The starting design is a 120-residue nanobody (VHH) against a transcriptional regulator from Corynebacterium, and the prediction finds no reliable way for it to sit on that target. All structures and binding effects here are computed, not measured.

Target sequence: MSRNHTREKFRKVRIDPGVIDQACTNLGLGDDKLGAKLRRSQTTIRQWRKGDTVPTASDLVRLQFLTGRPYSTMLICEDGGDDTDQVA

Starting nanobody: QVQLQESGGGLVQPGGSLRLSCAASGSISSINLMGWYRQTPGNQRELVATITSFGFTYYADSLKGRFTISRENAENTVYLQMNSLKPEDTAIYYCKYSRSWADPDDGAYWGQGTQVTVSS

Predicted starting complex, target first:
Amino acid sequence: MSRNHTREKFRKVRIDPGVIDQACTNLGLGDDKLGAKLRRSQTTIRQWRKGDTVPTASDLVRLQFLTGRPYSTMLICEDGGDDTDQVA
Amino acid sequence: QVQLQESGGGLVQPGGSLRLSCAASGSISSINLMGWYRQTPGNQRELVATITSFGFTYYADSLKGRFTISRENAENTVYLQMNSLKPEDTAIYYCKYSRSWADPDDGAYWGQGTQVTVSS
């Protein structure tokens, strides 16, 4: 049985929450209405803000046109949990 | 096919102003992103400002308040107004056009660059 065979660490990636703030401000919307525009739930938008989940590439393209942010400026690399630290 | 024609660069004293222009022609999509990047020798291009075809703007944090991007959609032309110029703003400024992430064959197009030099 394969164990955690990916030992190299990739930093956790999250959206810069300023992207979501800017989209909301540009459109005059809260998270629920922004979510509706993006065909996403309010919960999904909140999870993005917290760094719990990462928007898909398609989500980022839409956010790019709502904010003017180039794709390369939208994501932050963090020292999130990695698989090695969580193995007991 | 997209072609970009930049103009407006030049030599200016510290504290001065310049206005860069970039006209896009060819197969221009109605939904697009245009912007300005700059590059000094030995460094990667860095973002200056962008603007969507919807008029939403974004600026690099270090340049906020001194530079203003705008566009004329009827002419597919974007402008960068640069005020209170400093010697560290000296660079080649490149216009960039992007139509859609979902179409890799129509990826980003770059202009040839226009030199901006800020020196006494």

Numbering runs sequentially along each chain and follows no antibody scheme. Every swap is in the nanobody, and each mutant is built from and compared with the running best, initially the starting design.

## Mutant 1: Ile31Ser and Phe56Leu

Ile31Ser in CDR1 and Phe56Leu in CDR2 shrink two hydrophobic side chains, neither with an assignable target partner. The pair is predicted to weaken binding, so the starting design stays. The mutant's placement is also uncertain, leaving no contacts to explain the result.

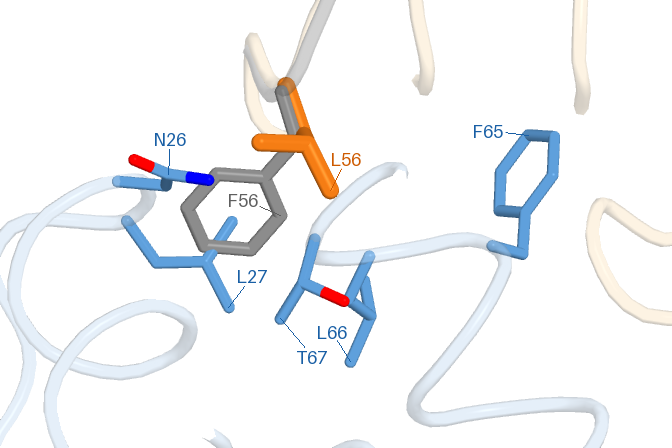
Phe56Leu near target Asn26, Leu27 and Leu66, with the old binder laid onto the new pose, the old side chain gray, the new one orange and target residues blue. Dashes in these pictures mark polar contacts in a single prediction; the description keeps to bonds found in a majority of the models.

## Mutant 2: Thr52Gly, Phe54Arg and Pro104Ser

Thr52Gly and Phe54Arg change CDR2, and Pro104Ser changes CDR3, again at positions without defined contacts. Together they are predicted to strengthen binding greatly, and this becomes the running best.

A pose emerges: Gly52 grazes target Gly68, Arg54 lies against target Phe65, and Ser104 has no consistent partner. More room at 52, a flexible side chain at 54 or a freer CDR3 could each help, but their shares cannot be separated.

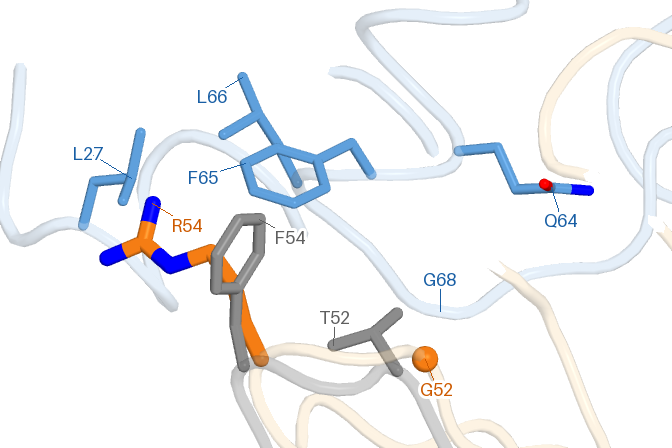
Phe54Arg and Thr52Gly with target Gln64, Phe65 and Gly68.

## Mutant 3: Gly107Ala

Gly107Ala adds a methyl group to a CDR3 residue that makes no lasting contact with the target. The swap is predicted to strengthen binding and is carried forward. Ala107 has no regular partner either, so contacts do not explain the gain. Alanine allows fewer backbone conformations than glycine and may steady the loop.

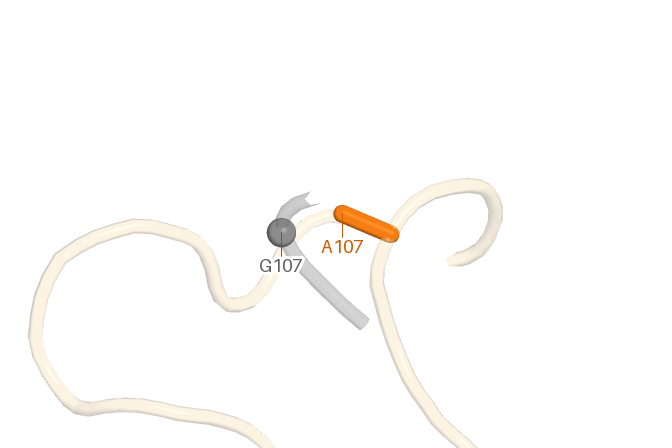
Gly107Ala, with no target residue close enough to be drawn.

## Mutant 4: Arg54Tyr

Arg54 rests against target Phe65, and Arg54Tyr puts an aromatic ring in its place. This is predicted to weaken binding, so arginine stays. Tyr54 still meets Phe65, which leaves the cause unclear. Arginine's flexible chain and positive charge may suit that ring better than a second rigid ring does.

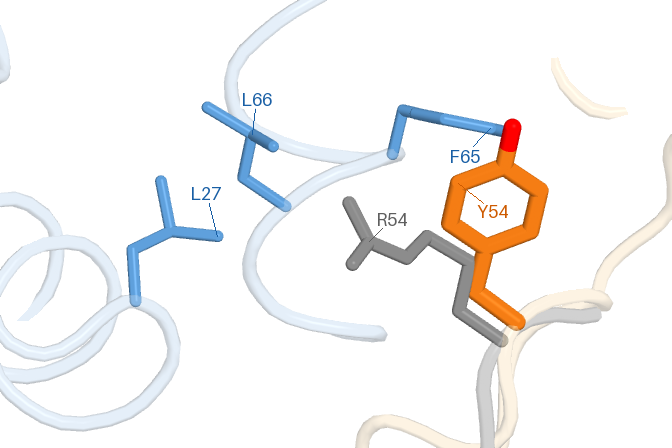
Arg54Tyr beside target Leu27, Phe65 and Leu66.

## Mutant 5: Gly52Asn and Tyr58Phe

Gly52Asn adds an amide where glycine only brushes target Gly68, while Tyr58Phe removes the hydroxyl from a CDR2 ring lying against target Arg69 and Thr73. Binding is predicted to strengthen, and both swaps join the running best.

Asn52 hydrogen-bonds to the backbone of target Gln64 and Phe65 and sits against Gly68. Phe58 keeps the tyrosine's partners. The new bonds are the likelier explanation, since backbone groups near a helix end are often free to pair, although this mutant does not isolate them.

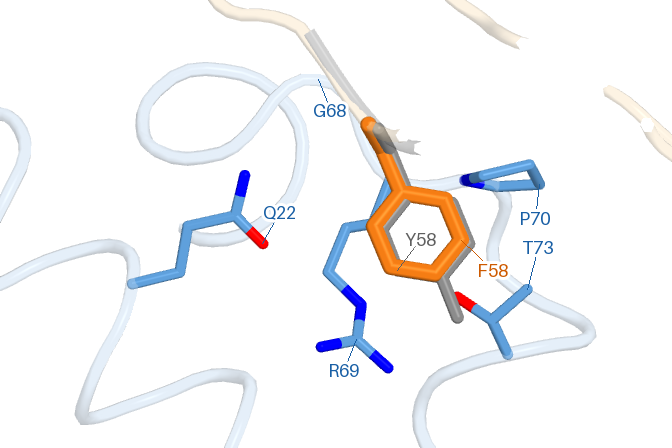
Tyr58Phe with target Arg69, Pro70 and Thr73.

## Mutant 6: Phe58Tyr and Ser100Asn

Phe58Tyr restores the hydroxyl on the ring touching target Arg69 and Thr73. Ser100Asn changes a CDR3 residue whose backbone hydrogen-bonds to target Tyr71. Predicted binding is about the same, and the running best stands.

Tyr58 adds a contact with target Pro70, and Asn100 keeps the backbone bond. Unless their effects cancel, both swaps appear to be tolerated.

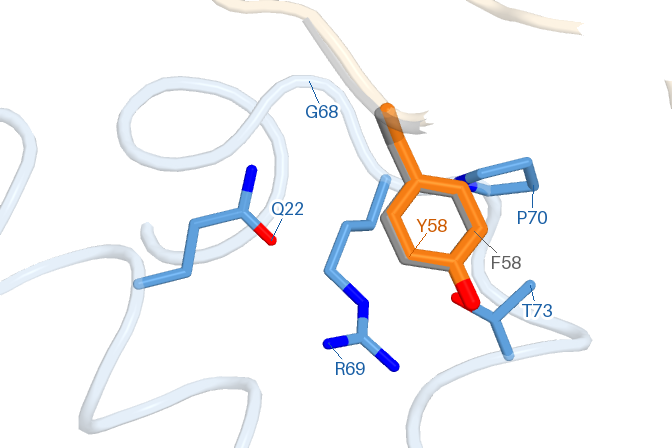
Phe58Tyr next to target Arg69, Pro70 and Thr73.

## Mutant 7: Thr50Ile, Ser100Thr and Asp103Val

Thr50Ile replaces a CDR2 residue that hydrogen-bonds to the backbone of target Gly68 and touches Pro70. Ser100Thr alters the residue whose backbone bonds to target Tyr71. Asp103Val removes a CDR3 carboxylate that bonds to target Gln64 and the Tyr71 backbone, from a residue that also leans on Tyr71.

The combination is predicted to weaken binding sharply and is dropped. The nanobody no longer has a dependable placement. Isoleucine and valine side chains cannot hydrogen-bond, a plausible cause, though no single swap can be blamed.

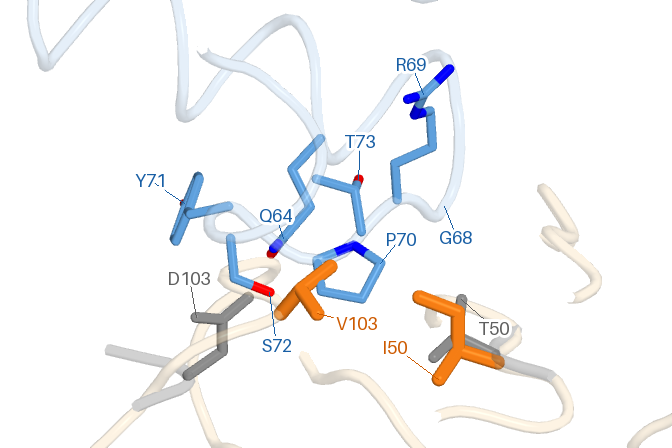
Asp103Val and Thr50Ile laid onto the earlier design's pose, with target Gln64, Gly68, Pro70 and Tyr71.

## Mutant 8: Asn52Ile

Asn52Ile puts a similarly sized hydrophobic side chain where the amide bonds to the backbone of target Gln64 and Phe65. It is predicted to weaken binding, and Asn52 is retained. Ile52 touches target Gln64, Phe65 and Gly68, but the hydrogen bonds are gone. As a lone swap, this suggests that asparagine contributes through its polar chemistry, beyond filling space.

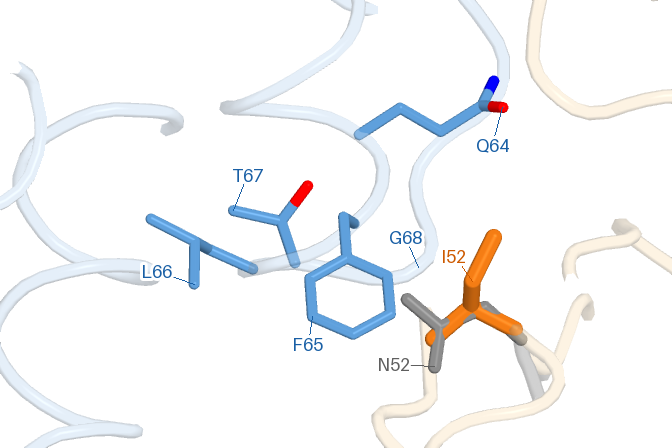
Asn52Ile beside the target stretch from Gln64 to Gly68.

## Mutant 9: Arg54Pro and Phe56Leu

Arg54Pro changes a partner of target Phe65, and Phe56Leu replaces a ring nestled among target Asn26, Leu27, Leu66 and Thr67. These swaps are predicted to weaken binding, and neither is kept.

Pro54 still touches Phe65, while Leu56 loses Leu27 and retains the other partners. Leucine's shorter reach may be responsible, as may proline's constraint on the loop or the loss of arginine.

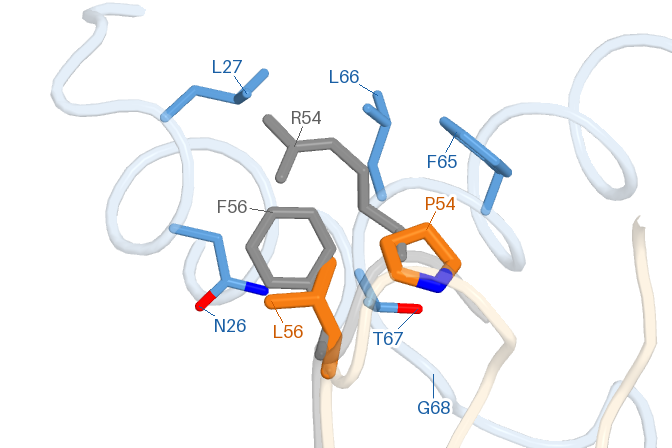
Phe56Leu and Arg54Pro with target Asn26, Leu27, Phe65 and Leu66.

## Mutant 10: Ile31Met, Thr50Glu and Asn52Ser

Ile31Met alters a contact with target Phe65. Thr50Glu and Asn52Ser change side chains that bond to the target backbone, the first at Gly68 and the second at Gln64 and Phe65. Binding is predicted to weaken greatly, so the running best is unchanged.

No trustworthy pose remains. Glutamate may force a bulky charge into a tight spot, and serine may be too short to replace asparagine, but neither effect is separable from that of Met31.

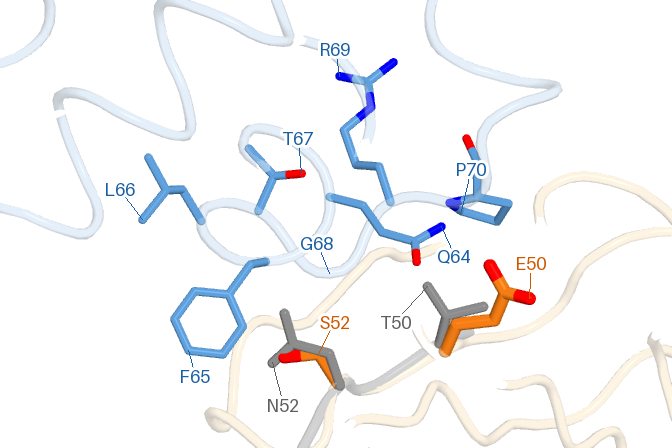
Asn52Ser and Thr50Glu laid onto the earlier design's pose, with target Gln64, Phe65, Gly68 and Pro70.

## Mutant 11: Asn52Ser and Asp103Ser

Asn52Ser shortens the side chain bonded to target Gln64 and Phe65, and Asp103Ser shortens the one bonded to target Gln64 and Tyr71. This pairing is predicted to weaken binding severely and is discarded.

Ser52 touches Phe65 and bonds to its backbone but loses Gln64, and Ser103 merely skims Tyr71. Being polar is apparently not enough: serine seems to lack the reach to rebuild this network.

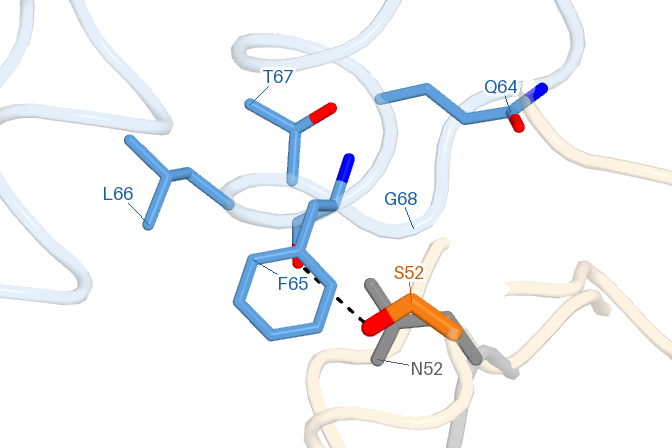
Asn52Ser near target Gln64, Phe65 and Gly68.

## Mutant 12: Phe56Leu and Ser100Tyr

Phe56Leu removes the ring touching target Asn26, Leu27, Leu66 and Thr67, while Ser100Tyr enlarges the residue whose backbone bonds to target Tyr71. The change is predicted to weaken binding and is not adopted.

Leu56 again misses Leu27. Tyr100 keeps the backbone bond and reaches target Val61, but any benefit from that seems too small to offset the loss at 56.

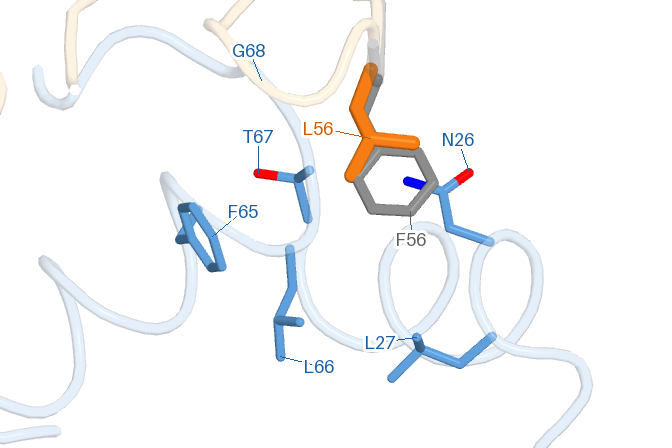
Phe56Leu among target Asn26, Leu27, Leu66 and Thr67.

## Mutant 13: Asn52Ser and Phe56Arg

Asn52Ser replaces the amide bonded to target Gln64 and Phe65, and Phe56Arg brings a charge to the patch around target Leu27 and Leu66. Together they are predicted to weaken binding by a wide margin, and both are left behind.

Ser52 makes only glancing contact with target Phe65 and Gly68, without hydrogen bonds. Arg56 retains target Asn26, Leu66 and Thr67 but loses Leu27. Disturbing polar and hydrophobic contacts at once probably explains the size of the drop.

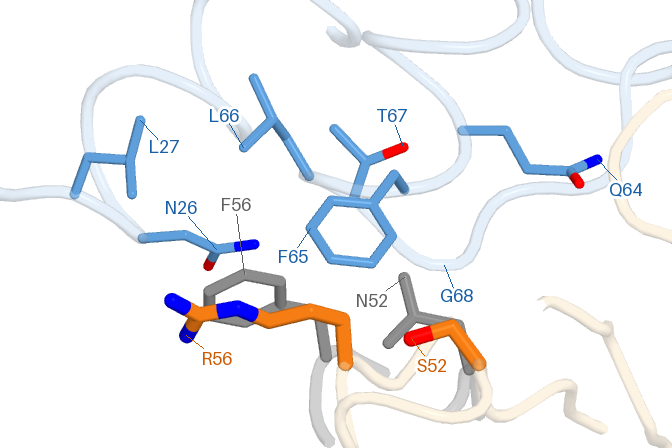
Phe56Arg and Asn52Ser with target Asn26, Leu27, Gln64 and Phe65.

## Mutant 14: Ile51Ala and Ser100Asp

Ile51Ala trims a CDR2 residue in faint contact with target Gly68, and Ser100Asp adds a charge to the residue bonded to target Tyr71. Predicted binding is essentially unchanged, so the running best stays.

Ala51 has no persistent target contact, and Asp100 preserves the bond. Because that bond uses the nanobody's backbone, it likely depends little on the side chain.

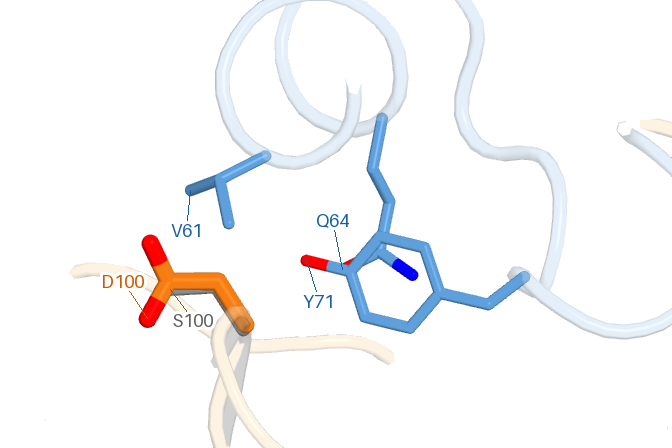
Ser100Asp with target Val61, Gln64 and Tyr71.

## Mutant 15: Phe56Leu, Thr57Ala and Phe58Tyr

Phe56Leu changes the ring at the target's Leu27 and Leu66 patch, Thr57Ala a residue whose backbone bonds to target Gln22, and Phe58Tyr the ring against target Arg69 and Thr73. The trio is predicted to weaken binding and is set aside.

Ala57 keeps its bond, Tyr58 adds target Pro70, and Leu56 loses Leu27. That recurring loss makes Leu56 the main suspect, though it is not tested alone.

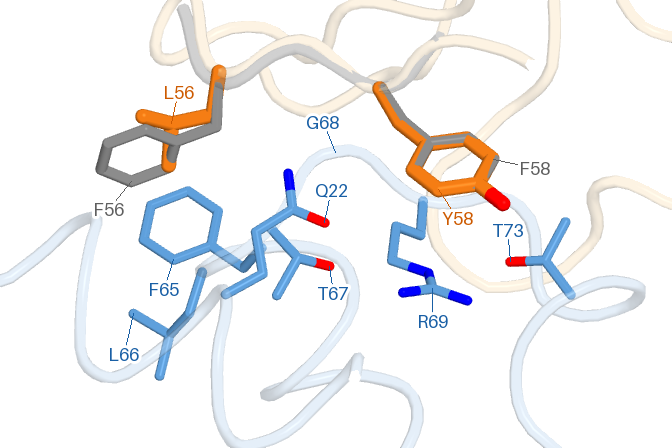
Phe56Leu and Phe58Tyr with target Gln22, Leu66, Thr67, Arg69 and Thr73.

## Mutant 16: Phe56Val

Phe56Val puts a short, branched side chain in place of the ring spanning target Asn26, Leu27, Leu66 and Thr67. On its own it is predicted to weaken binding greatly, so Phe56 stays.

Val56 reaches only target Thr67 and Gly68. Elsewhere, nanobody Leu33 loses target Gly68 and Thr57 loses its bond to target Gln22, although Ser100 gains a hydrogen bond to target Gln64. These wider changes suggest that the ring helps seat the surrounding interface.

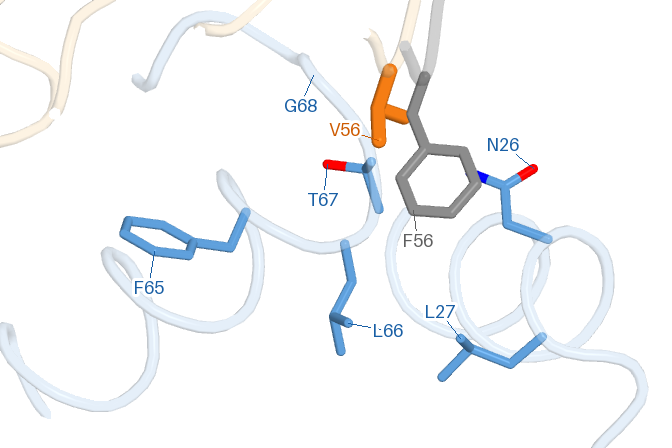
Phe56Val with target Asn26, Leu27, Leu66, Thr67 and Gly68.

## The overall best and what the target wants

The overall best is mutant 5, which differs from the start by Thr52Asn, Phe54Arg, Tyr58Phe, Pro104Ser and Gly107Ala. It has a confidently modelled interface and is predicted to bind far more strongly than the starting design.

Final nanobody: QVQLQESGGGLVQPGGSLRLSCAASGSISSINLMGWYRQTPGNQRELVATINSRGFTFYADSLKGRFTISRENAENTVYLQMNSLKPEDTAIYYCKYSRSWADSDDAAYWGQGTQVTVSS

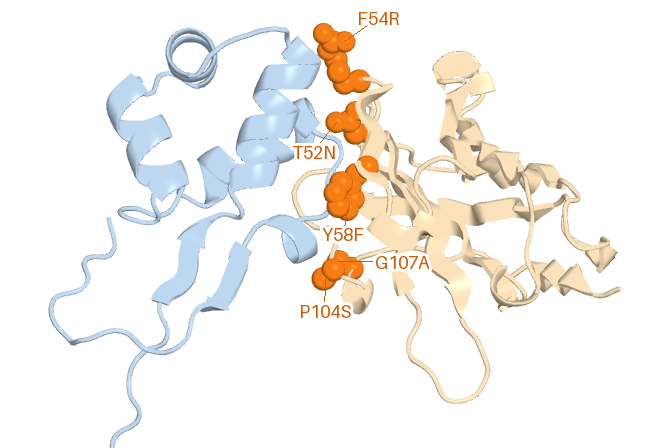
The whole final complex, with the target pale blue, the binder pale orange and side chains that differ from the start as orange spheres.

The predictions favor a binder that covers the target's Gly68 to Pro70 loop and its flanking helices, with polar side chains reaching the target backbone. That means a small hydroxyl at nanobody position 50 for Gly68, an amide at 52 for Gln64 and Phe65, and a carboxylate at 103 for the Tyr71 backbone and for Gln64. The evidence is most direct for Asn52, since the other two change only in combinations.

Around those bonds, the predictions favor a large aromatic at 56 that reaches target Leu27, and arginine over tyrosine at 54 against target Phe65. Either phenylalanine or tyrosine seems acceptable at 58. Nanobody Ile31, Leu33 and framework Leu47 add hydrophobic contact across target Phe65, Gly68 and Pro70. Positions 57 and 100 keep their backbone bonds with other side chains, and alanine is preferred to glycine at 107, apparently for an indirect reason.

The changes to avoid, by these predictions, are shrinking or charging position 56 and giving 50, 52 or 103 side chains that are hydrophobic or of unsuitable length for their hydrogen bonds.